# A nanobody against V-type ATP synthase subunit F

The target is subunit F of a V-type ATP synthase from an unclassified member of Candidatus Altiarchaeales.

Target sequence: MAKLYVIGDLLTIRGLELAGVKESYIANRADALQIFEEVLQKTGEEDIIAVGHSVFDEVKEKIKKADRIVVEIPDITGAGEDKTSALIKSAVGRDVGM

Starting nanobody: QVQLVESGGGSVQAGGSLRLSCAASGYTLSNAIVGWFRQAPGKEREGVAALLYLEDSTYYADSVKGRFTVSLDNAKNTVYLQMNSLKPEDTALYYCAATFRVNTDLLLPGNYTYWGQGTQVTVSA

Structure prediction before any mutation:
């Protein structure tokens, strides 16, 4: 089963926990690459890794080599790519079983 | 590379106090979840206390509530475990651990990624 992994600042993480996301990781710009690599070790090619806008630039180059589905989570102001919203909603719906 | 180094262990009589320290290098502890664990001879490693600094949230095992306090000095990148009213059953090797993973029981050792080597605490009757 594909799972959703979320990497982001604490506000992003807590917002997505209300939607039932079970694999969430706190990151800031200084540690985002290390945390992304940790999540890569736990995931397979079918899993989805959602990375918050505040730290997305720090992992962009690693994404190119990761052979994973990685999407950006936009912040409250709408910064970041908007195409992520539908994918996250679909993955969260499967994760919570509703 | 992340390193955690514990210090402050030692021997003390029952009723006494000790403060353990855990200094980190390679990342900032205030951005992580930090836990204290202990392992007595012949027993499984168990969670003692945990701190999620960004939410000012602390968690304690029932056996240490009211006696132990976890805190962080952000300027020194060091987390502390203040242990008061020590009992012989608190005798153990104490470990500092850290994780960035949020959706877990913070007192379970399997949920932590980075570990120190431990510092011995011995409480005599």
């Amino acid at each position: 089963m594909a799972k959703l992994y979320v990497i982001g600042d604490l506000l992003t993480i807590r917002g997505l926990e209300l939607a039932g996301v079970k694999e969430s990781y706190i990151a800031n710009r200084a540690d985002a690459l290390q945390i992304f690599e940790e999540v890569l070790q736990k995931t397979g090619e079918e899993d989805i890794i959602a990375v918050g806008h505040s730290v997305f630039d720090e992992v962009k180059e690693k994404i190119k080599k990761a052979d994973r589905i990685v999407v950006e989570i936009p912040d409250i102001t709408g910064a970041g790519e908007d195409k992520t919203s539908a994918l996250i909603k679909s993955a969260v719906g499967r994760d919570v079983g509703m | 590379q992340v390193q955690l180094v514990e210090s402050g262990g030692g021997s003390v009589q029952a009723g006494g106090s000790l403060r353990l320290s855990c200094a980190a290098s390679g990342y900032t502890l205030s951005n992580a979840i930090v836990g204290w664990f202990r392992q007595a001879p012949g027993k499984e490693r168990e969670g003692v206390a945990a701190l999620l600094y960004l939410e000012d949230s602390t968690y304690y095992a029932d056996s240490v509530k009211g006696r132990f306090t976890v805190s962080l000095d952000n300027a020194k990148n060091t987390v502390y475990l203040q242990m008061n009213s020590l009992k012989p059953e608190d005798t153990a090797l104490y470990y500092c651990a850290a994780t960035f993973r949020v959706n877990t029981d913070l007192l379970l050792p399997g949920n932590y990624t980075y570990w120190g080597q431990g510092t011995q605490v011995t409480v005599s009757a």

The site combines target strand residues E23, S24, Y25 and I26 with two helical patches: L10, I13, R14 and E17 in one, and Q34, I35 and E38 in the other. Loop residues K22, N28 and D31 complete it. At the start, the binder's CDR3 forms backbone hydrogen bonds with the strand, while CDR2 meets target L10 and R14. Numbering is sequential along each chain and follows no antibody scheme.

All structures and effects on binding described here come from computation, not from experiment. Each step makes one mutation in the current lead, the best design so far.

## The target strand and its flanking helices

Step 1 is F100H, in CDR3. Binder F100 pairs its backbone with target I26 and rests against target D31 and I35. The mutation is predicted to be beneficial, and the variant becomes the current lead. H100 keeps the backbone bond and the I35 contact but no longer packs against D31, and the hydrogen bond to target E38 passes from binder T113 to Y114. A smaller, more polar ring may suit these acidic surroundings better.

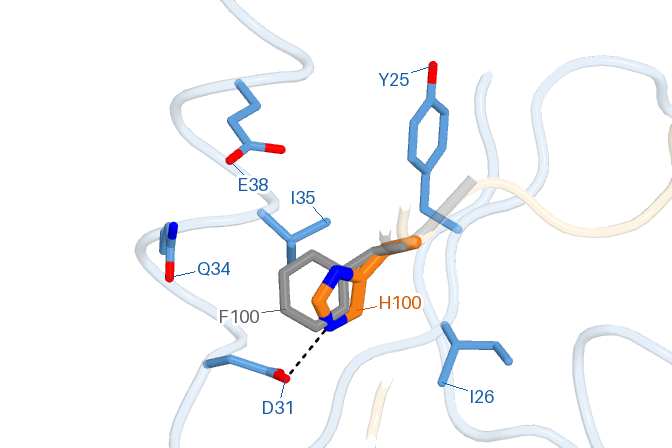
F100H near target I26, D31, I35 and E38, with the old side chain in gray, the new one in orange and target residues in blue. Here and below, any dashes link polar atoms that lie close in one sampled model; a bond that most other predictions lack is treated as absent in the text.

Step 2 makes E55Q in CDR2, where the glutamate lies against target L10 and forms a salt bridge with target R14. The variant scores far below the current lead. No reliable bound arrangement emerges, so its contacts cannot be read. Glutamine has nearly the same shape without the charge, which suggests that the salt bridge is an anchor.

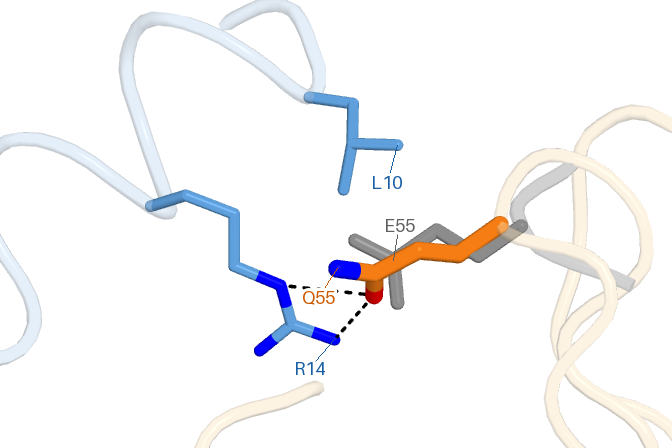
E55Q beside target L10 and R14.

Step 3 tries R101N in CDR3. The arginine forms a salt bridge with target E23, hydrogen-bonds to the backbone of target K22 and lies on target Y25. The change is predicted to be neutral and is not kept. N101 retains Y25 and hydrogen-bonds to E23, while binder N103 gains packing against target S24. This salt bridge appears replaceable by uncharged contacts.

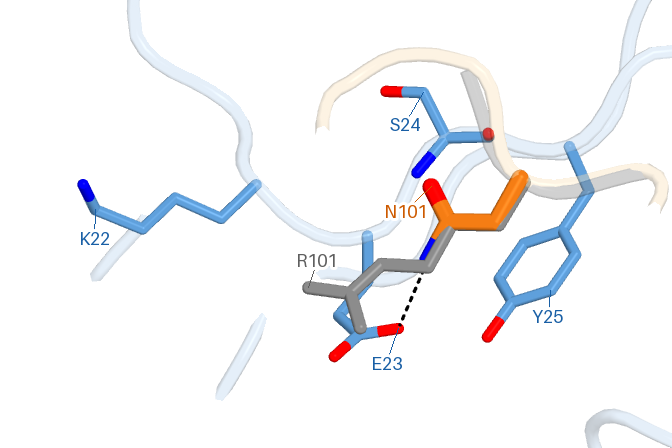
R101N along target K22, E23, S24 and Y25.

Step 4, Y114H, alters a CDR3 tyrosine that both touches and hydrogen-bonds to target E38. The variant scores level with the current lead, and Y114 stays. Histidine keeps the hydrogen bond without the packing, so the larger ring probably adds little.

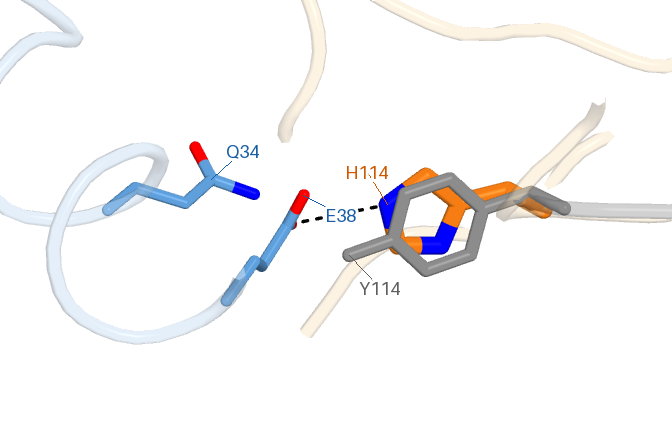
Y114H with target Q34 and E38.

## CDR2 and the charged contacts

Step 5 introduces L54V at a CDR2 leucine that only grazes target L10 and I26. Predicted binding is essentially unchanged, and leucine is retained. Valine makes the same marginal contacts, consistent with neither side chain contributing much.

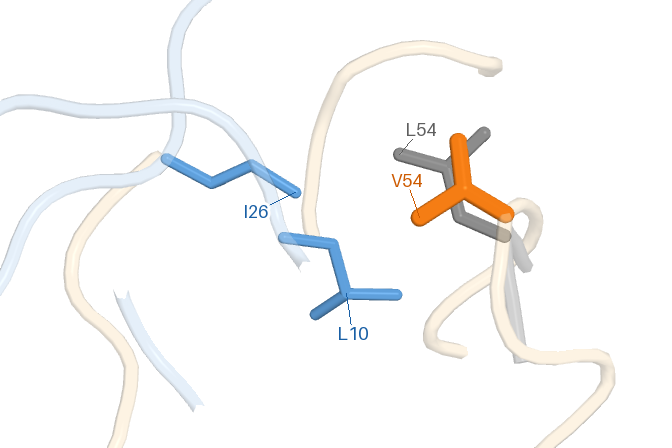
L54V near target L10 and I26.

Step 6 is E55Y, replacing the binder glutamate that contacts target L10 and pairs with target R14. It is computed to be strongly unfavorable, and the model cannot place the variant with confidence. Neither an amide nor an aromatic ring substitutes for E55, strengthening the inference that its negative charge matters.

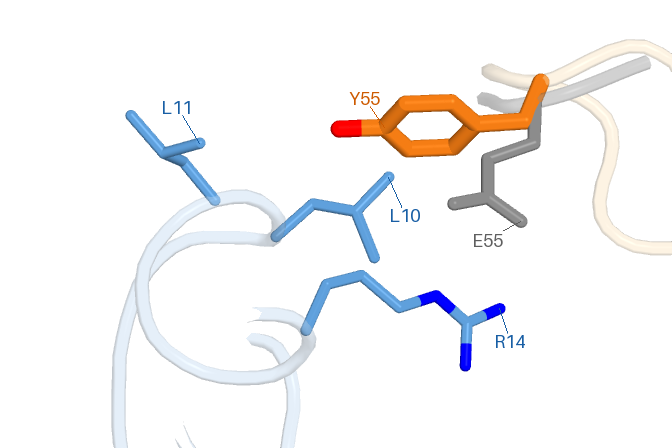
E55Y laid onto the earlier design's pose, with target L10, L11 and R14.

Step 7, R101E, reverses the charge of the binder residue that contacts target K22, E23 and Y25. The variant underperforms in silico. E101 still lies on Y25 and finds a salt bridge with target K42, but its carboxylate sits near that of E23. The repulsion, with the loss of arginine's polar contacts, seems to outweigh the new pairing.

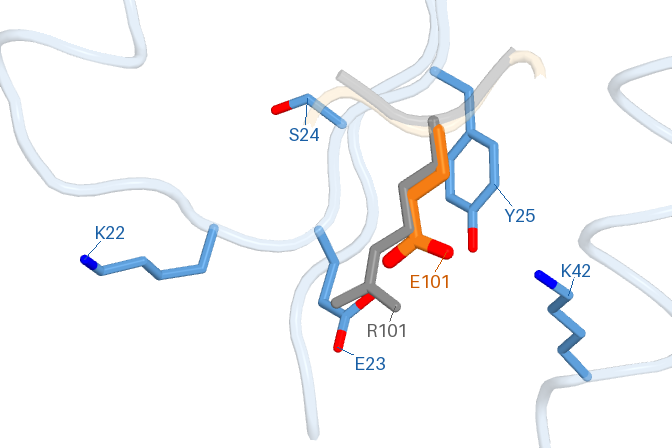
R101E among target K22, E23, Y25 and K42.

## The rim of the site

Step 8 makes Y59R in CDR2, where the tyrosine only brushes target R14. The effect is computed to be neutral, and the current lead stands. R59 finds no lasting partner on the target. Binder N103 gains a hydrogen bond to R14, with no evident benefit.

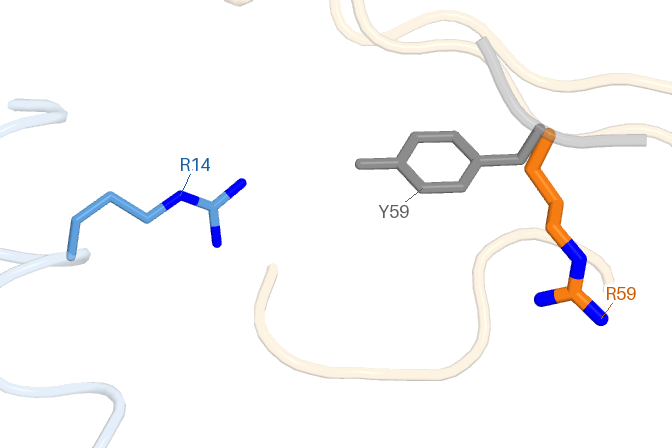
Y59R and target R14.

Step 9 tests G26Y, at a CDR1 glycine in faint contact with target Q34. The variant scores about the same as the current lead and is set aside. The added ring makes no consistent target contact, which probably explains why it is tolerated. The bond from binder N103 to target R14 appears here too.

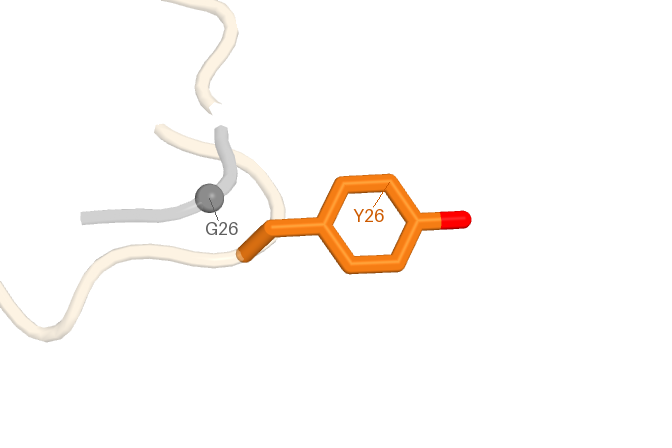
G26Y, with no target residue near enough to be drawn.

## CDR3 along the strand

Step 10 is R101D, removing the arginine that reaches target K22, E23 and Y25. The variant is predicted to bind much more weakly, and no trustworthy pose is obtained. Since the similarly sized asparagine is tolerated and glutamate is not, the likely cause is negative charge beside E23. The shorter aspartate may also be less able to reach target K42.

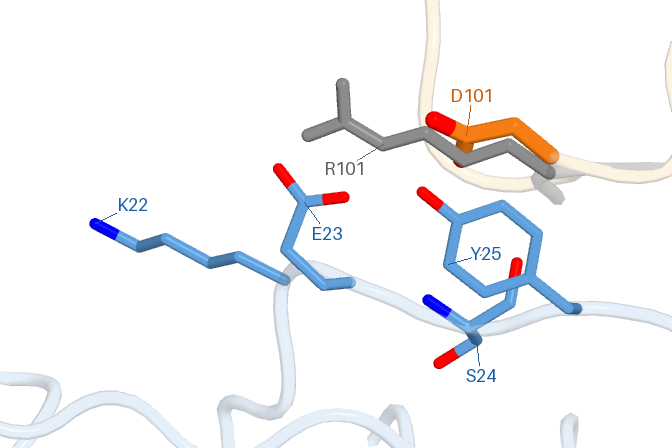
R101D next to target K22, E23, S24 and Y25.

Step 11 introduces V102D. Binder V102 sits against target I13, S24 and I26 and shares a backbone hydrogen bond with S24. The variant outperforms the current lead in silico and replaces it, carrying F100H+V102D. D102 preserves those contacts and adds a salt bridge with target R14. Nearby, binder H100 gains packing against target D31, and binder R101 against target E23. An acid beside two isoleucines might look costly, but engaging R14 plausibly more than compensates.

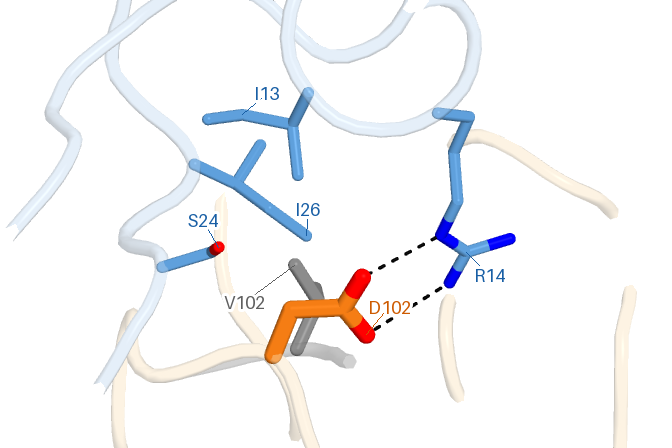
V102D among target I13, R14, S24 and I26.

Step 12, D102Y, exchanges that aspartate, with its salt bridge to target R14 and its packing against I13, S24 and I26, for an aromatic residue. The mutation is predicted to be neutral, so D102 remains. Y102 keeps the backbone bond and spreads over target L10, I13, R14, E17 and I26. Binder E55 gains packing against R14, while the packing just gained by H100 and R101 disappears. Broader surface contact can apparently stand in for the charge pair.

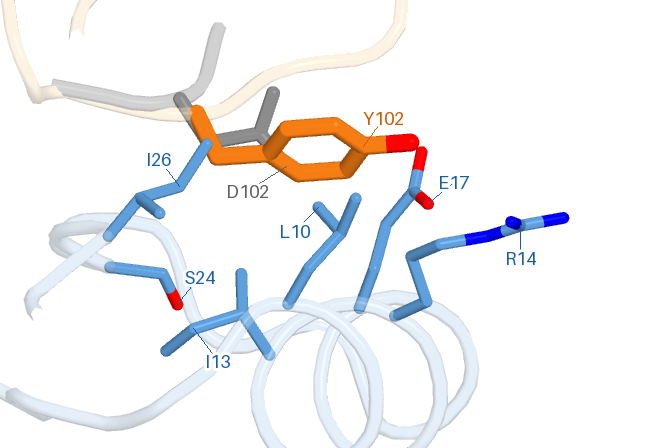
D102Y with target L10, I13, R14, E17, S24 and I26.

## CDR1 near target N28 and Q34

Step 13 makes N31D in the binder's CDR1, where the asparagine hydrogen-bonds to target N28. This is predicted to be strongly deleterious. The hydrogen bond survives, but the new aspartate lies close to the target's own D31. With shape almost unchanged, repulsion between the two carboxylates is the likely explanation.

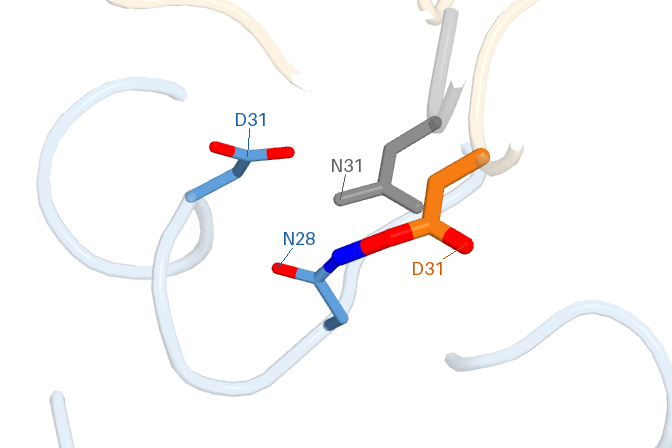
Binder mutation N31D facing target N28 and D31.

Step 14 tries G26N. In the current lead, the backbone of binder G26 hydrogen-bonds to target Q34. The computed outcome is no real change, and glycine stays. N26 has only a glancing contact with Q34, while binder I33 gains packing against target I26. These differences may be minor or may cancel.

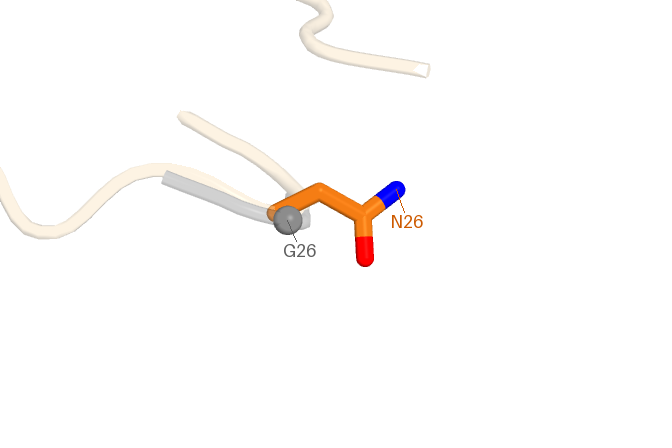
G26N, with no target residue within drawing range.

## The strand and its margins

Step 15 is R101K. The binder arginine now packs against target E23 and Y25 and forms a salt bridge with E23, but also lies near the positive target K42. The variant is predicted to bind more tightly and becomes the current lead, carrying F100H+R101K+V102D. K101 keeps only the Y25 contact, losing both the salt bridge and the close approach to K42. Binder I33 gains contact with target I26, and binder H100 loses its packing against target D31. Binder D102 now touches target E17, despite their like charges. Relief of repulsion from K42 may contribute, but these mixed changes do not clearly explain the gain.

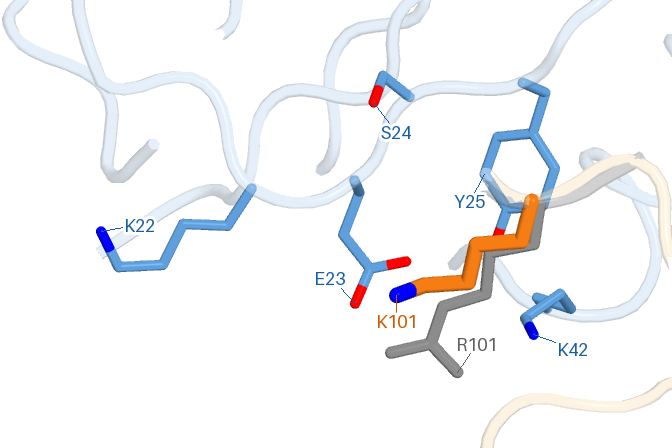
R101K with target K22, E23, Y25 and K42.

Step 16, L54R, puts a long, charged side chain in place of the CDR2 leucine that skims target L10 and I26. The variant scores below the current lead. R54 forms a salt bridge with target D31, and the binder shifts, bringing its Y27 and T99 into hydrogen bonds with target E38. Lost are the bond from binder N31 to target N28, the packing of binder I33 against target I26, and the backbone bond from binder H100 to I26. The new contacts seem a poor exchange for the original fit along the strand.

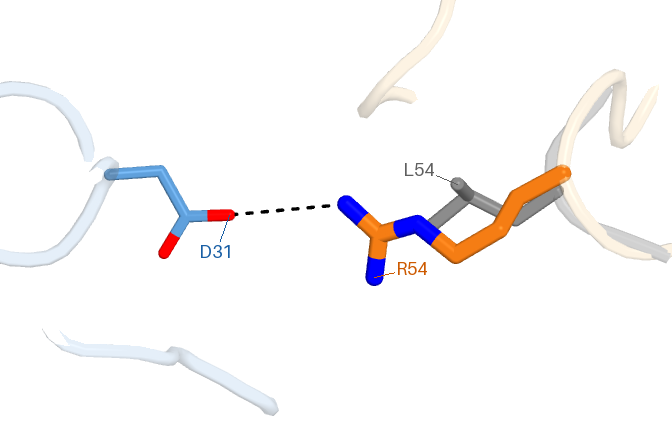
L54R and target D31, with the old binder laid onto the new pose.

Step 17 makes G26D, where the binder glycine is again only lightly in touch with target Q34. The variant performs on a par with the current lead in silico and is not adopted. D26 hydrogen-bonds to Q34 through its backbone. Tyrosine, asparagine and aspartate all behave like glycine here, suggesting that the side chain hardly matters.

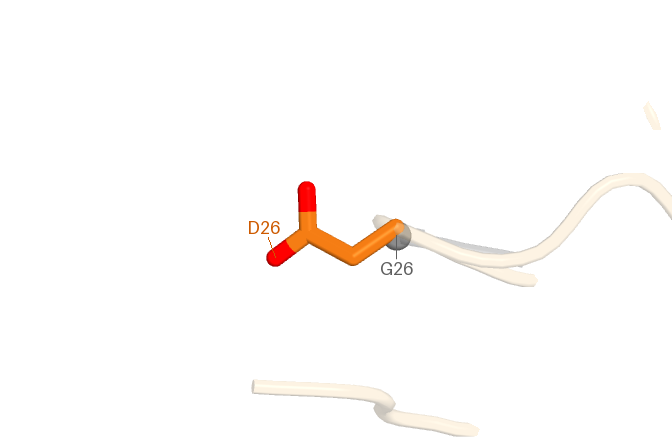
G26D, with no target residue close enough to show.

## The whole interface

The best design is F100H+R101K+V102D. It scores far above the starting nanobody, although confidence in its predicted interface is only moderate.

Final sequence: QVQLVESGGGSVQAGGSLRLSCAASGYTLSNAIVGWFRQAPGKEREGVAALLYLEDSTYYADSVKGRFTVSLDNAKNTVYLQMNSLKPEDTALYYCAATHKDNTDLLLPGNYTYWGQGTQVTVSA

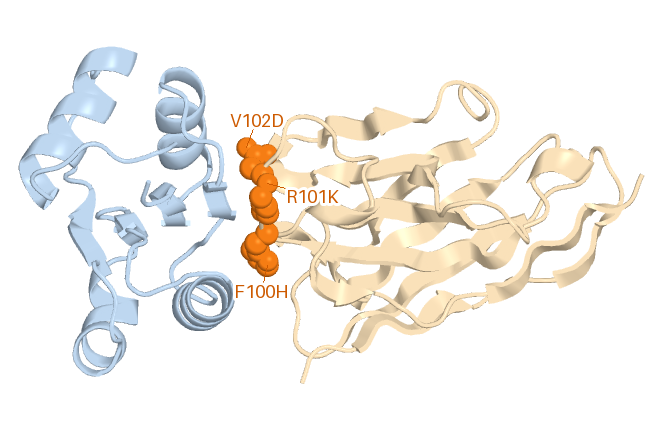
The final complex, with the target in pale blue, the binder in pale orange and the side chains of F100H+R101K+V102D as orange spheres.

The predictions favor a binder whose CDR3 lies along the target strand, with backbone hydrogen bonds from position 100 to target I26 and from position 102 to target S24. At binder 100, histidine is preferred to phenylalanine; in the final model it touches target I35 and hydrogen-bonds to target D31. Binder 101 does best with lysine resting on target Y25, and needs no salt bridge to E23. Binder 102 favors a side chain that covers target I13 and I26 and also reaches R14, as both aspartate and tyrosine do.

Around this core, the models favor glutamate at binder 55 to pair with target R14, an uncharged asparagine at binder 31 to bond with target N28, and a hydrogen-bond donor such as tyrosine or histidine at binder 114 for target E38. Binder I33 adds nonpolar contact with target I26, while the mutations tried at binder 26 and 59 make little difference.

The predictions disfavor removing the charge at binder 55, placing an acid at binder 101 or 31, near target E23 and D31 respectively, and putting arginine at binder 54, where a new salt bridge comes at the expense of backbone pairing with the strand.